Design review: a minibinder against the protease Prp

The target is the ribosomal processing cysteine protease Prp from Eubacteriales.

Target sequence: MIHAVVNRAPSGDIIGFEVSGHSGYAEAGKDIVCAAVSAIVQTAILGLTDVVGIEVVYDQRPGEARCSVPEGLPFDLREKANIVLETMLCGLRSIQEGYGTYIKVEERRLR

Starting binder sequence: RSFEDLSEEIQEILVGLARAARKVLDRLVREEGLSEEAQEIVIESHFAFLAMLVRRRGFSDAEAREVARRVMRKFFGPQ

In silico complex, binder last:
Amino acid sequence: MIHAVVNRAPSGDIIGFEVSGHSGYAEAGKDIVCAAVSAIVQTAILGLTDVVGIEVVYDQRPGEARCSVPEGLPFDLREKANIVLETMLCGLRSIQEGYGTYIKVEERRLR
Amino acid sequence: RSFEDLSEEIQEILVGLARAARKVLDRLVREEGLSEEAQEIVIESHFAFLAMLVRRRGFSDAEAREVARRVMRKFFGPQ
Repeated sequence: MIHAVVNRAPSGDIIGFEVSGHSGYAEAGKDIVCAAVSAIVQTAILGLTDVVGIEVVYDQRPGEARCSVPEGLPFDLREKANIVLETMLCGLRSIQEGYGTYIKVEERRLR
Repeated sequence: RSFEDLSEEIQEILVGLARAARKVLDRLVREEGLSEEAQEIVIESHFAFLAMLVRRRGFSDAEAREVARRVMRKFFGPQ
């Protein structure tokens, strides 16, 4: 099962996320659940770095990916990041609706 | 409503995300050895991602899919 956790600040802003595990849907290269998750997550990361223009702390290793959004962003950049990240979360939840035994999406409010 | 009815900010984000989506597809194909079915799902996932962004701006599902299709075509082209 893939576990995706989206971290929210008290303000409601998404300030990071973690994706771990394996779906178990099929073999590597044929696992459409893993492929869909990878596509959405990696595109969201490039959206933050290449489209919004913010630096993120991003750590990827086999079976795990973590992303942290910098604190203290100017309002304009924070709003653009929110657009990208909220869309990513909706995409992950949509995958969960179709493949709920292979992925679980949670939101966690920090503090 | 159509792409031109989105704010310039959202238009720029959509185009930028479509460009990023092309980079992600190329990377996954090169590095992961994706089956044809998995490649199709990656493309469909990117299409859904863009359409979802447009829907969150208040467009209908049909309108959002049309906008996403138009934007995707700029970077994915006829196959």

Nothing here was measured; all structures and outcomes are computed predictions.

The first mutant is Ala38Leu, in the binder's second helix, where alanine only grazes the target's Gly29, Ile32 and Ala35. When this swap enters the starting design, predicted binding weakens. Leucine rests against target Gly29, Lys30 and Ile32, but binder Ser35 loses its backbone hydrogen bond with Gly29, and binder Val24 and Glu37 also give up contacts. The larger side chain probably displaces its neighbours. The start remains the working design.

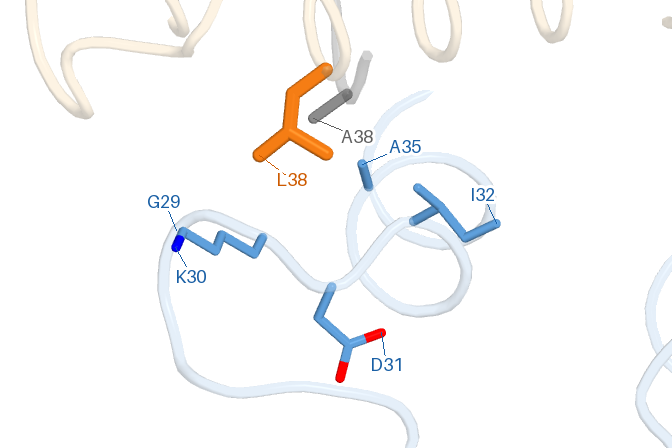
Ala38Leu, with the old side chain in gray, the new one in orange, and target Gly29, Lys30, Asp31, Ile32 and Ala35 in blue. The close-ups each come from a single predicted structure, whose polar contacts are dashed; a bond that most other predictions lack is treated as absent in the text.

Ala21Leu enlarges a first-helix residue that just reaches the target's Thr43. Predicted affinity goes down. Leucine engages Thr43 no better, while contacts shift elsewhere and binder Ser35 again loses its backbone bond. The bulk may disturb the fit, and Ala21 stays.

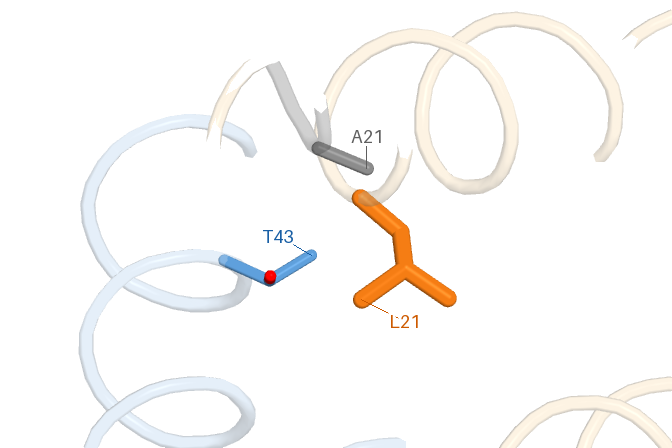
Ala21Leu beside target Thr43.

Ala48Arg changes a second-helix residue with no consistent target contact. Modelled binding improves over the working design. Arginine forms a hydrogen bond with the target's Ser94, suggesting that a long polar side chain can reach a partner unavailable to alanine. The swap is carried forward.

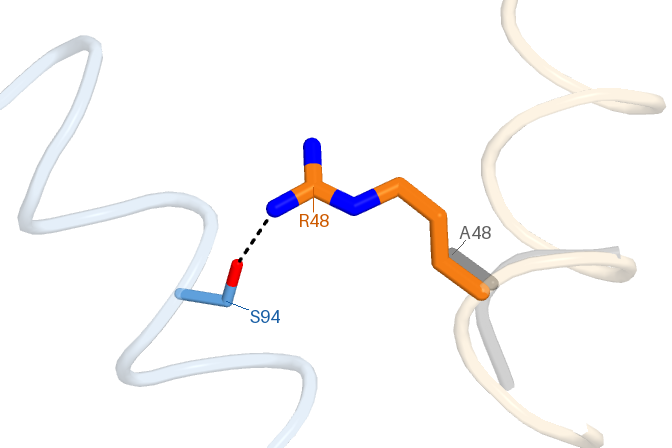
Ala48Arg beside target Ser94.

Val42Ile adds a carbon where the second helix lies against the target's Ala35 and Ala39. The swap is predicted to make a looser binder. Isoleucine keeps both partners, while farther along the helix Met52 leaves target Gly91 and Arg56 meets target Glu86. Even a little extra volume against these small alanines may shift the helix, and valine is retained.

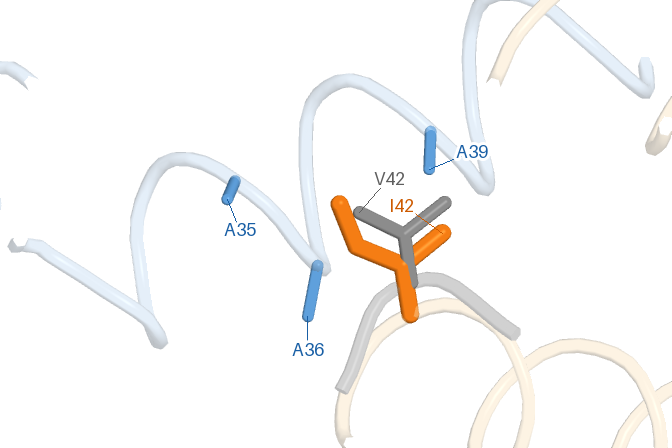
Val42Ile with target Ala35, Ala36 and Ala39.

Val24His/Ser45Met alters both helices. Val24, in the first, sits against the target's Ala39, Gln42 and Thr43; Ser45, in the second, brushes target Ala36 and Ile40. With both swaps, the complex is expected to form far less readily. Histidine keeps only Gln42, while methionine spreads over Ala36, Ala39 and Ile40. Binder Leu28 loses its contact with Ala39, and binder Ser35 and His46 lose hydrogen bonds to the target backbone. Crowding around Ala39 is plausible, though neither swap can be blamed alone. Both are dropped.

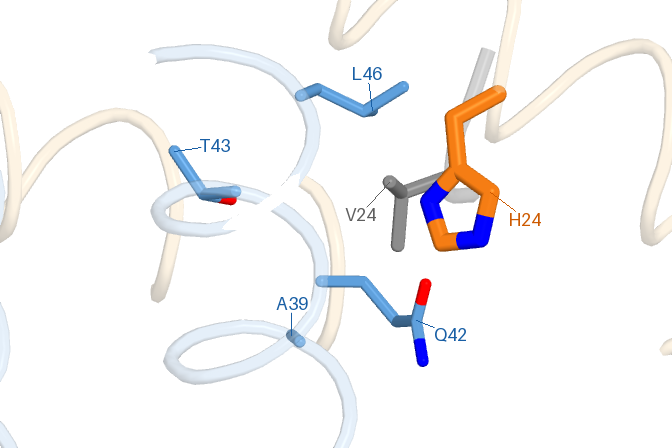
Val24His with target Ala39, Gln42, Thr43 and Leu46.

Val24Ile/Arg57Lys pairs two conservative swaps, one at that same valine and one at a second-helix arginine that skims the target's Ile83. In the prediction, the pair appears strongly detrimental to binding. Ile24 trades target Thr43 for Leu46, and Lys57 stays marginal. Binder His46 loses its bond to the backbone of target Ala39, while binder Met52 and Arg56 part from target Gly91 and Cys90 respectively. Extra bulk at the more engaged position 24 could be responsible, but the effects are not separated. Neither swap is kept.

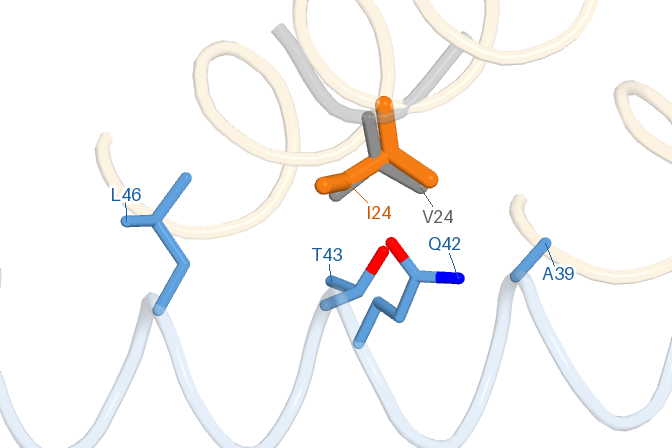
Val24Ile with target Ala39, Gln42, Thr43 and Leu46.

Glu9Asp/Phe49Met shortens a first-helix acid that touches the target's Lys80 and replaces a second-helix ring lying on target Ile40, Thr87 and Met88. When the pair is introduced into the working design, predicted binding improves greatly. Asp9 forms a salt bridge with Lys80, and Met49 contacts Ile40, Thr87 and Gly91. Binder Ile10 and Ile13 settle onto target Ile83, and binder His46 onto Ile40, although Ser35 and His46 lose hydrogen bonds to the target backbone. Flexible methionine may let the helices seat better, and the salt bridge may help, but this mutant cannot apportion the credit. Both swaps join Arg48 in the working design.

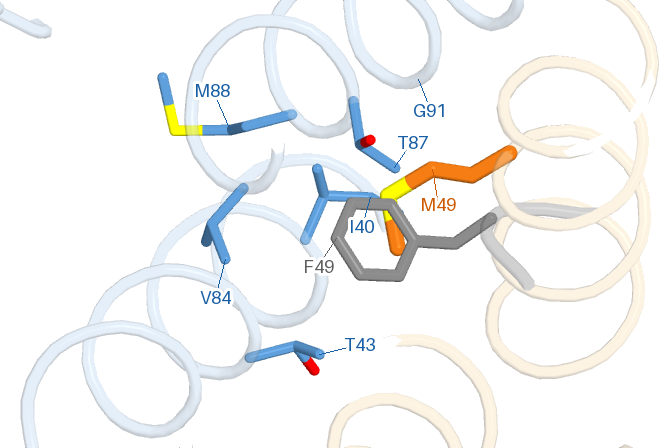
Phe49Met with target Ile40, Thr43, Val84, Thr87, Met88 and Gly91.

Ile13Met/Arg56Val replaces a first-helix isoleucine resting on the target's Lys80 and Ile83, and a second-helix arginine that now forms a salt bridge with target Glu86. Predicted affinity falls sharply. Methionine keeps the same partners, whereas valine makes no lasting contact. Losing the long, positive side chain probably costs something, though the changed shape at position 13 may matter too. The pair is set aside.

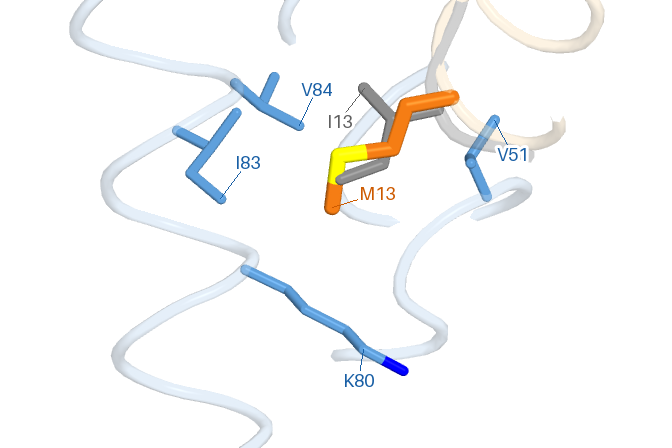
Ile13Met with target Val51, Lys80, Ile83 and Val84.

Asp9Gln puts a neutral amide in place of the acid paired with the target's Lys80. Computed binding holds about steady. Glutamine touches Lys80 without the salt bridge, binder Ile13 loses its contact with that lysine, and binder Arg48 regains a bond to target Ser94 that had lapsed. The bridge seems dispensable, which hints, without proving it, that Met49 drove the earlier gain. Asp9 stays.

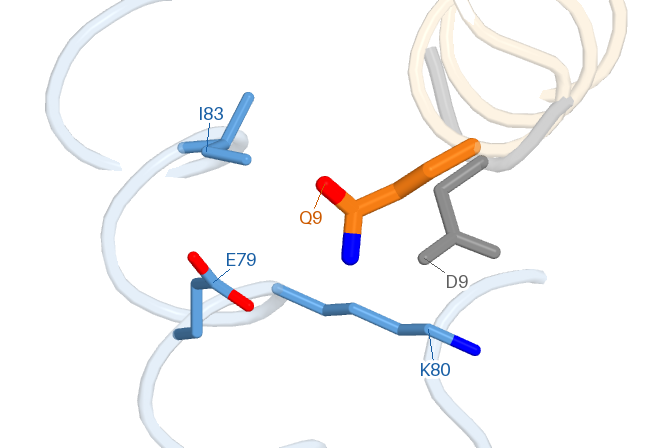
Asp9Gln with target Glu79, Lys80 and Ile83.

Ile10Trp places an aromatic side chain where the first helix meets the target's Ile83. The swap is predicted to make a much looser binder. Tryptophan still touches Ile83, so the contacts do not explain the result; the large ring may simply be hard to accommodate. Isoleucine is retained.

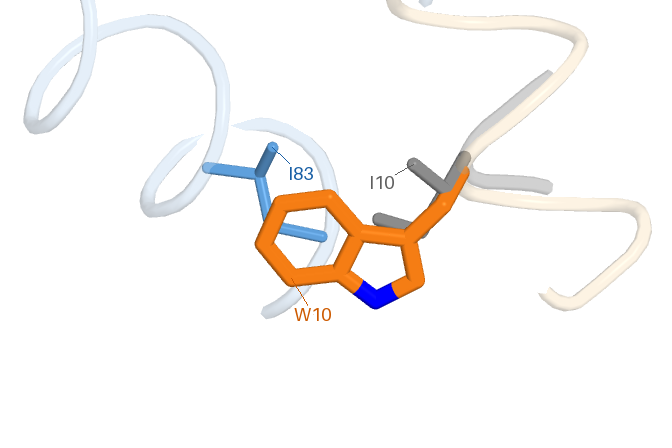
Ile10Trp beside target Ile83.

Leu28Thr makes a first-helix residue smaller and more polar at its contact with the target's Ala39. With this swap, the complex is expected to form about as readily. Threonine gives up Ala39 and only grazes target Gln42, suggesting that the leucine contact contributes little. The working design is unchanged.

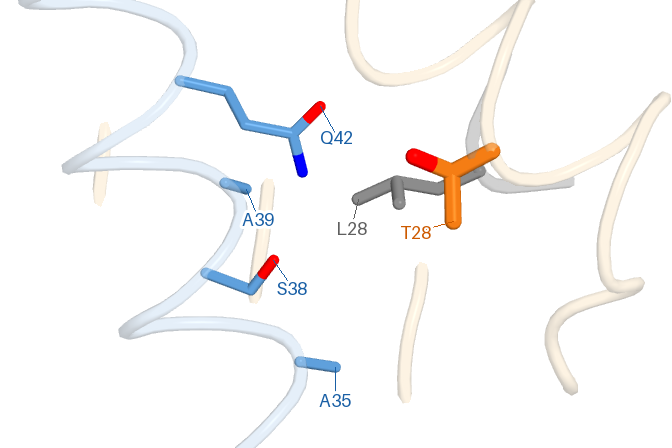
Leu28Thr with target Ala35, Ser38, Ala39 and Gln42.

Leu28Lys exchanges the same leucine on target Ala39 for a long, charged side chain. It appears inconsequential for predicted binding. Lysine keeps the Ala39 contact and adds a hydrogen bond to target Ser38, while binder Ser45 reaches target Ile95. The new bond may only repay the cost of taking polar groups out of water. Leu28 stays.

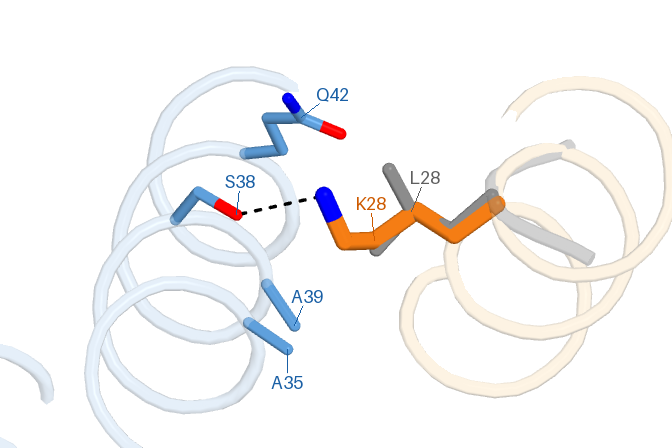
Leu28Lys with target Ala35, Ser38, Ala39 and Gln42.

Arg56Lys keeps the positive charge at the position paired with the target's Glu86. When it enters the working design, modelled binding is essentially unchanged. Lysine lies against target Cys90 and forms no salt bridge, so a long, positive side chain may suffice without that exact pairing. Arginine is retained.

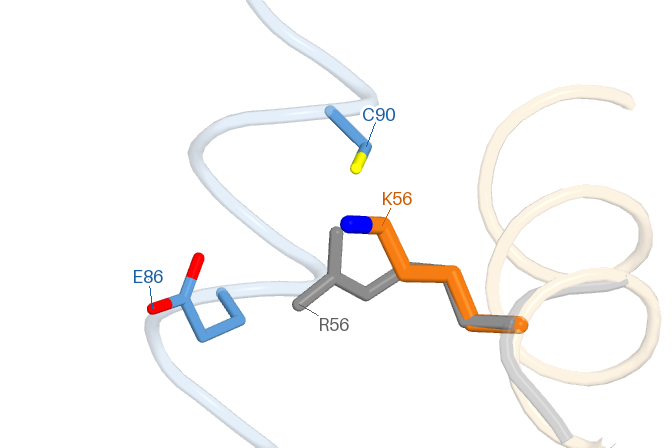
Arg56Lys with target Glu86 and Cys90.

Val42Leu lengthens the side chain facing the target's Ala35 and Ala39. Predicted affinity goes down. Leucine adds target Ala36, but binder Glu37 and Ser45 lose contact with target Ile32 and Ile40 respectively. As with isoleucine, a larger residue seems to compromise the fit elsewhere along the helix. Val42 stays.

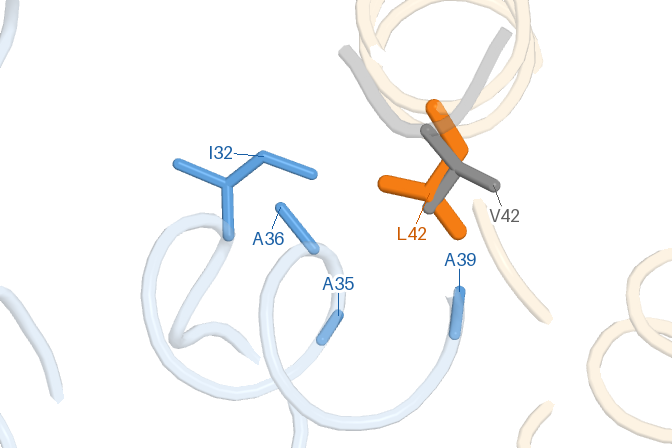
Val42Leu with target Ile32, Ala35, Ala36 and Ala39.

Arg56Glu reverses the charge of the binder residue bridging to the target's Glu86. Computed binding deteriorates against the working design. Glutamate finds no stable partner and is probably repelled by Glu86, a reading consistent with the tolerance for lysine. The swap is not kept.

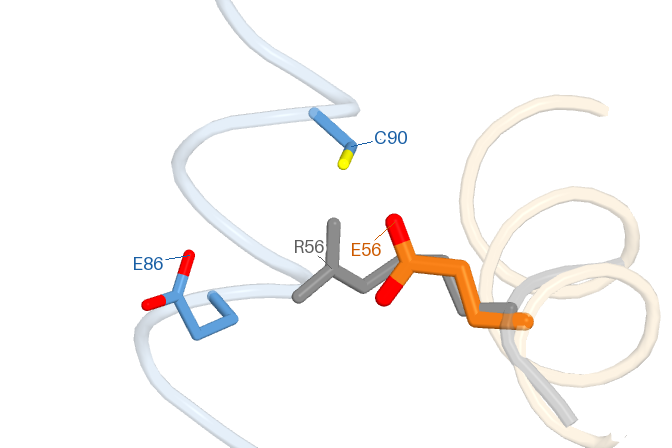
Arg56Glu with target Glu86 and Cys90.

Gly16Met/Val24Lys changes two first-helix residues: a glycine in faint contact with the target's Val51, and the valine now resting on target Ala39 and Gln42. The pair is predicted to make a far looser binder. The mutant cannot be placed reliably on the target, so no new contacts can be read. Added bulk at 16 or a partly buried charge at 24 could be the cause. Neither is carried forward.

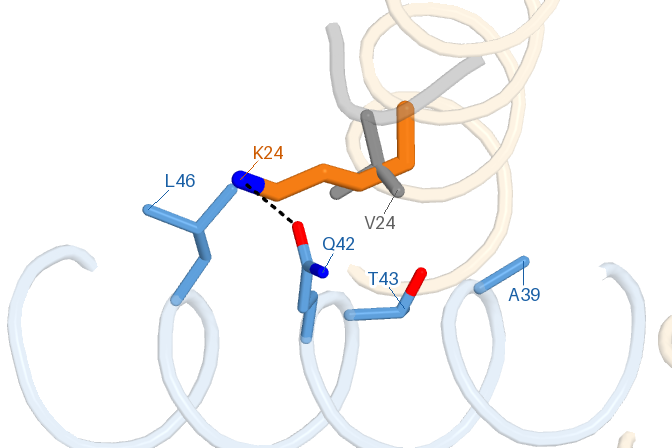
Val24Lys with target Ala39, Gln42, Thr43 and Leu46.

The best design overall is Glu9Asp/Ala48Arg/Phe49Met. It is predicted to bind far better than the start, and its interface is modelled with confidence.

Final binder sequence: RSFEDLSEDIQEILVGLARAARKVLDRLVREEGLSEEAQEIVIESHFRMLAMLVRRRGFSDAEAREVARRVMRKFFGPQ

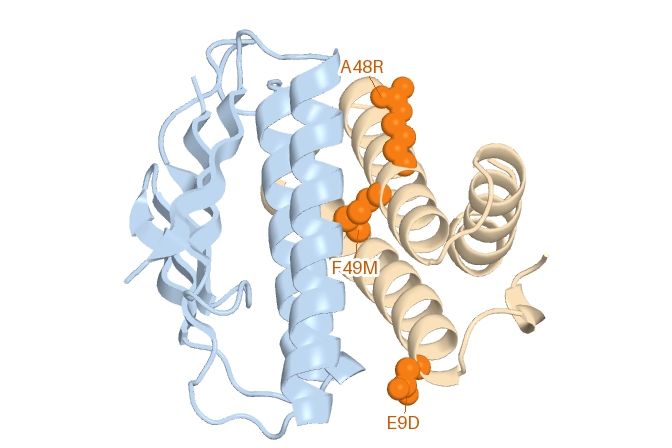
The final complex, with the target in pale blue, the binder in pale orange and the side chains that differ from the start as orange spheres.

The predictions favor two helices that meet Prp with closely fitted, mostly medium-sized hydrophobic side chains. On the first, Ile10 and Ile13 cover target Ile83, Ala20 meets target Leu46, and Val24 lies on target Ala39 and Gln42. On the second, Glu37 and Ile41 touch target Ile32, Val42 fits against target Ala35 and Ala39, and His46 hydrogen-bonds to target Thr43. Binder Met49, Met52 and Leu53 together cover target Ile40, Thr87, Cys90 and Gly91. Positions 20, 37, 41, 46, 52 and 53 are never varied, so their roles rest on modelled contacts alone, and methionine is favored over phenylalanine at 49 only as part of a pair.

Around this core, the predictions favor arginine over alanine at binder position 48, although its bond to target Ser94 is absent from the final model. They favor arginine or lysine at 56, near target Glu86, and disfavor glutamate there. Position 9 accepts aspartate or glutamine, and 28 accepts leucine, threonine or lysine. The main thing to avoid is added bulk: leucine at 21 or 38, isoleucine or leucine at 42, and tryptophan at 10 all lower predicted affinity. Val24 is also best left alone, since every mutant replacing it fares far worse, though each carries a second swap.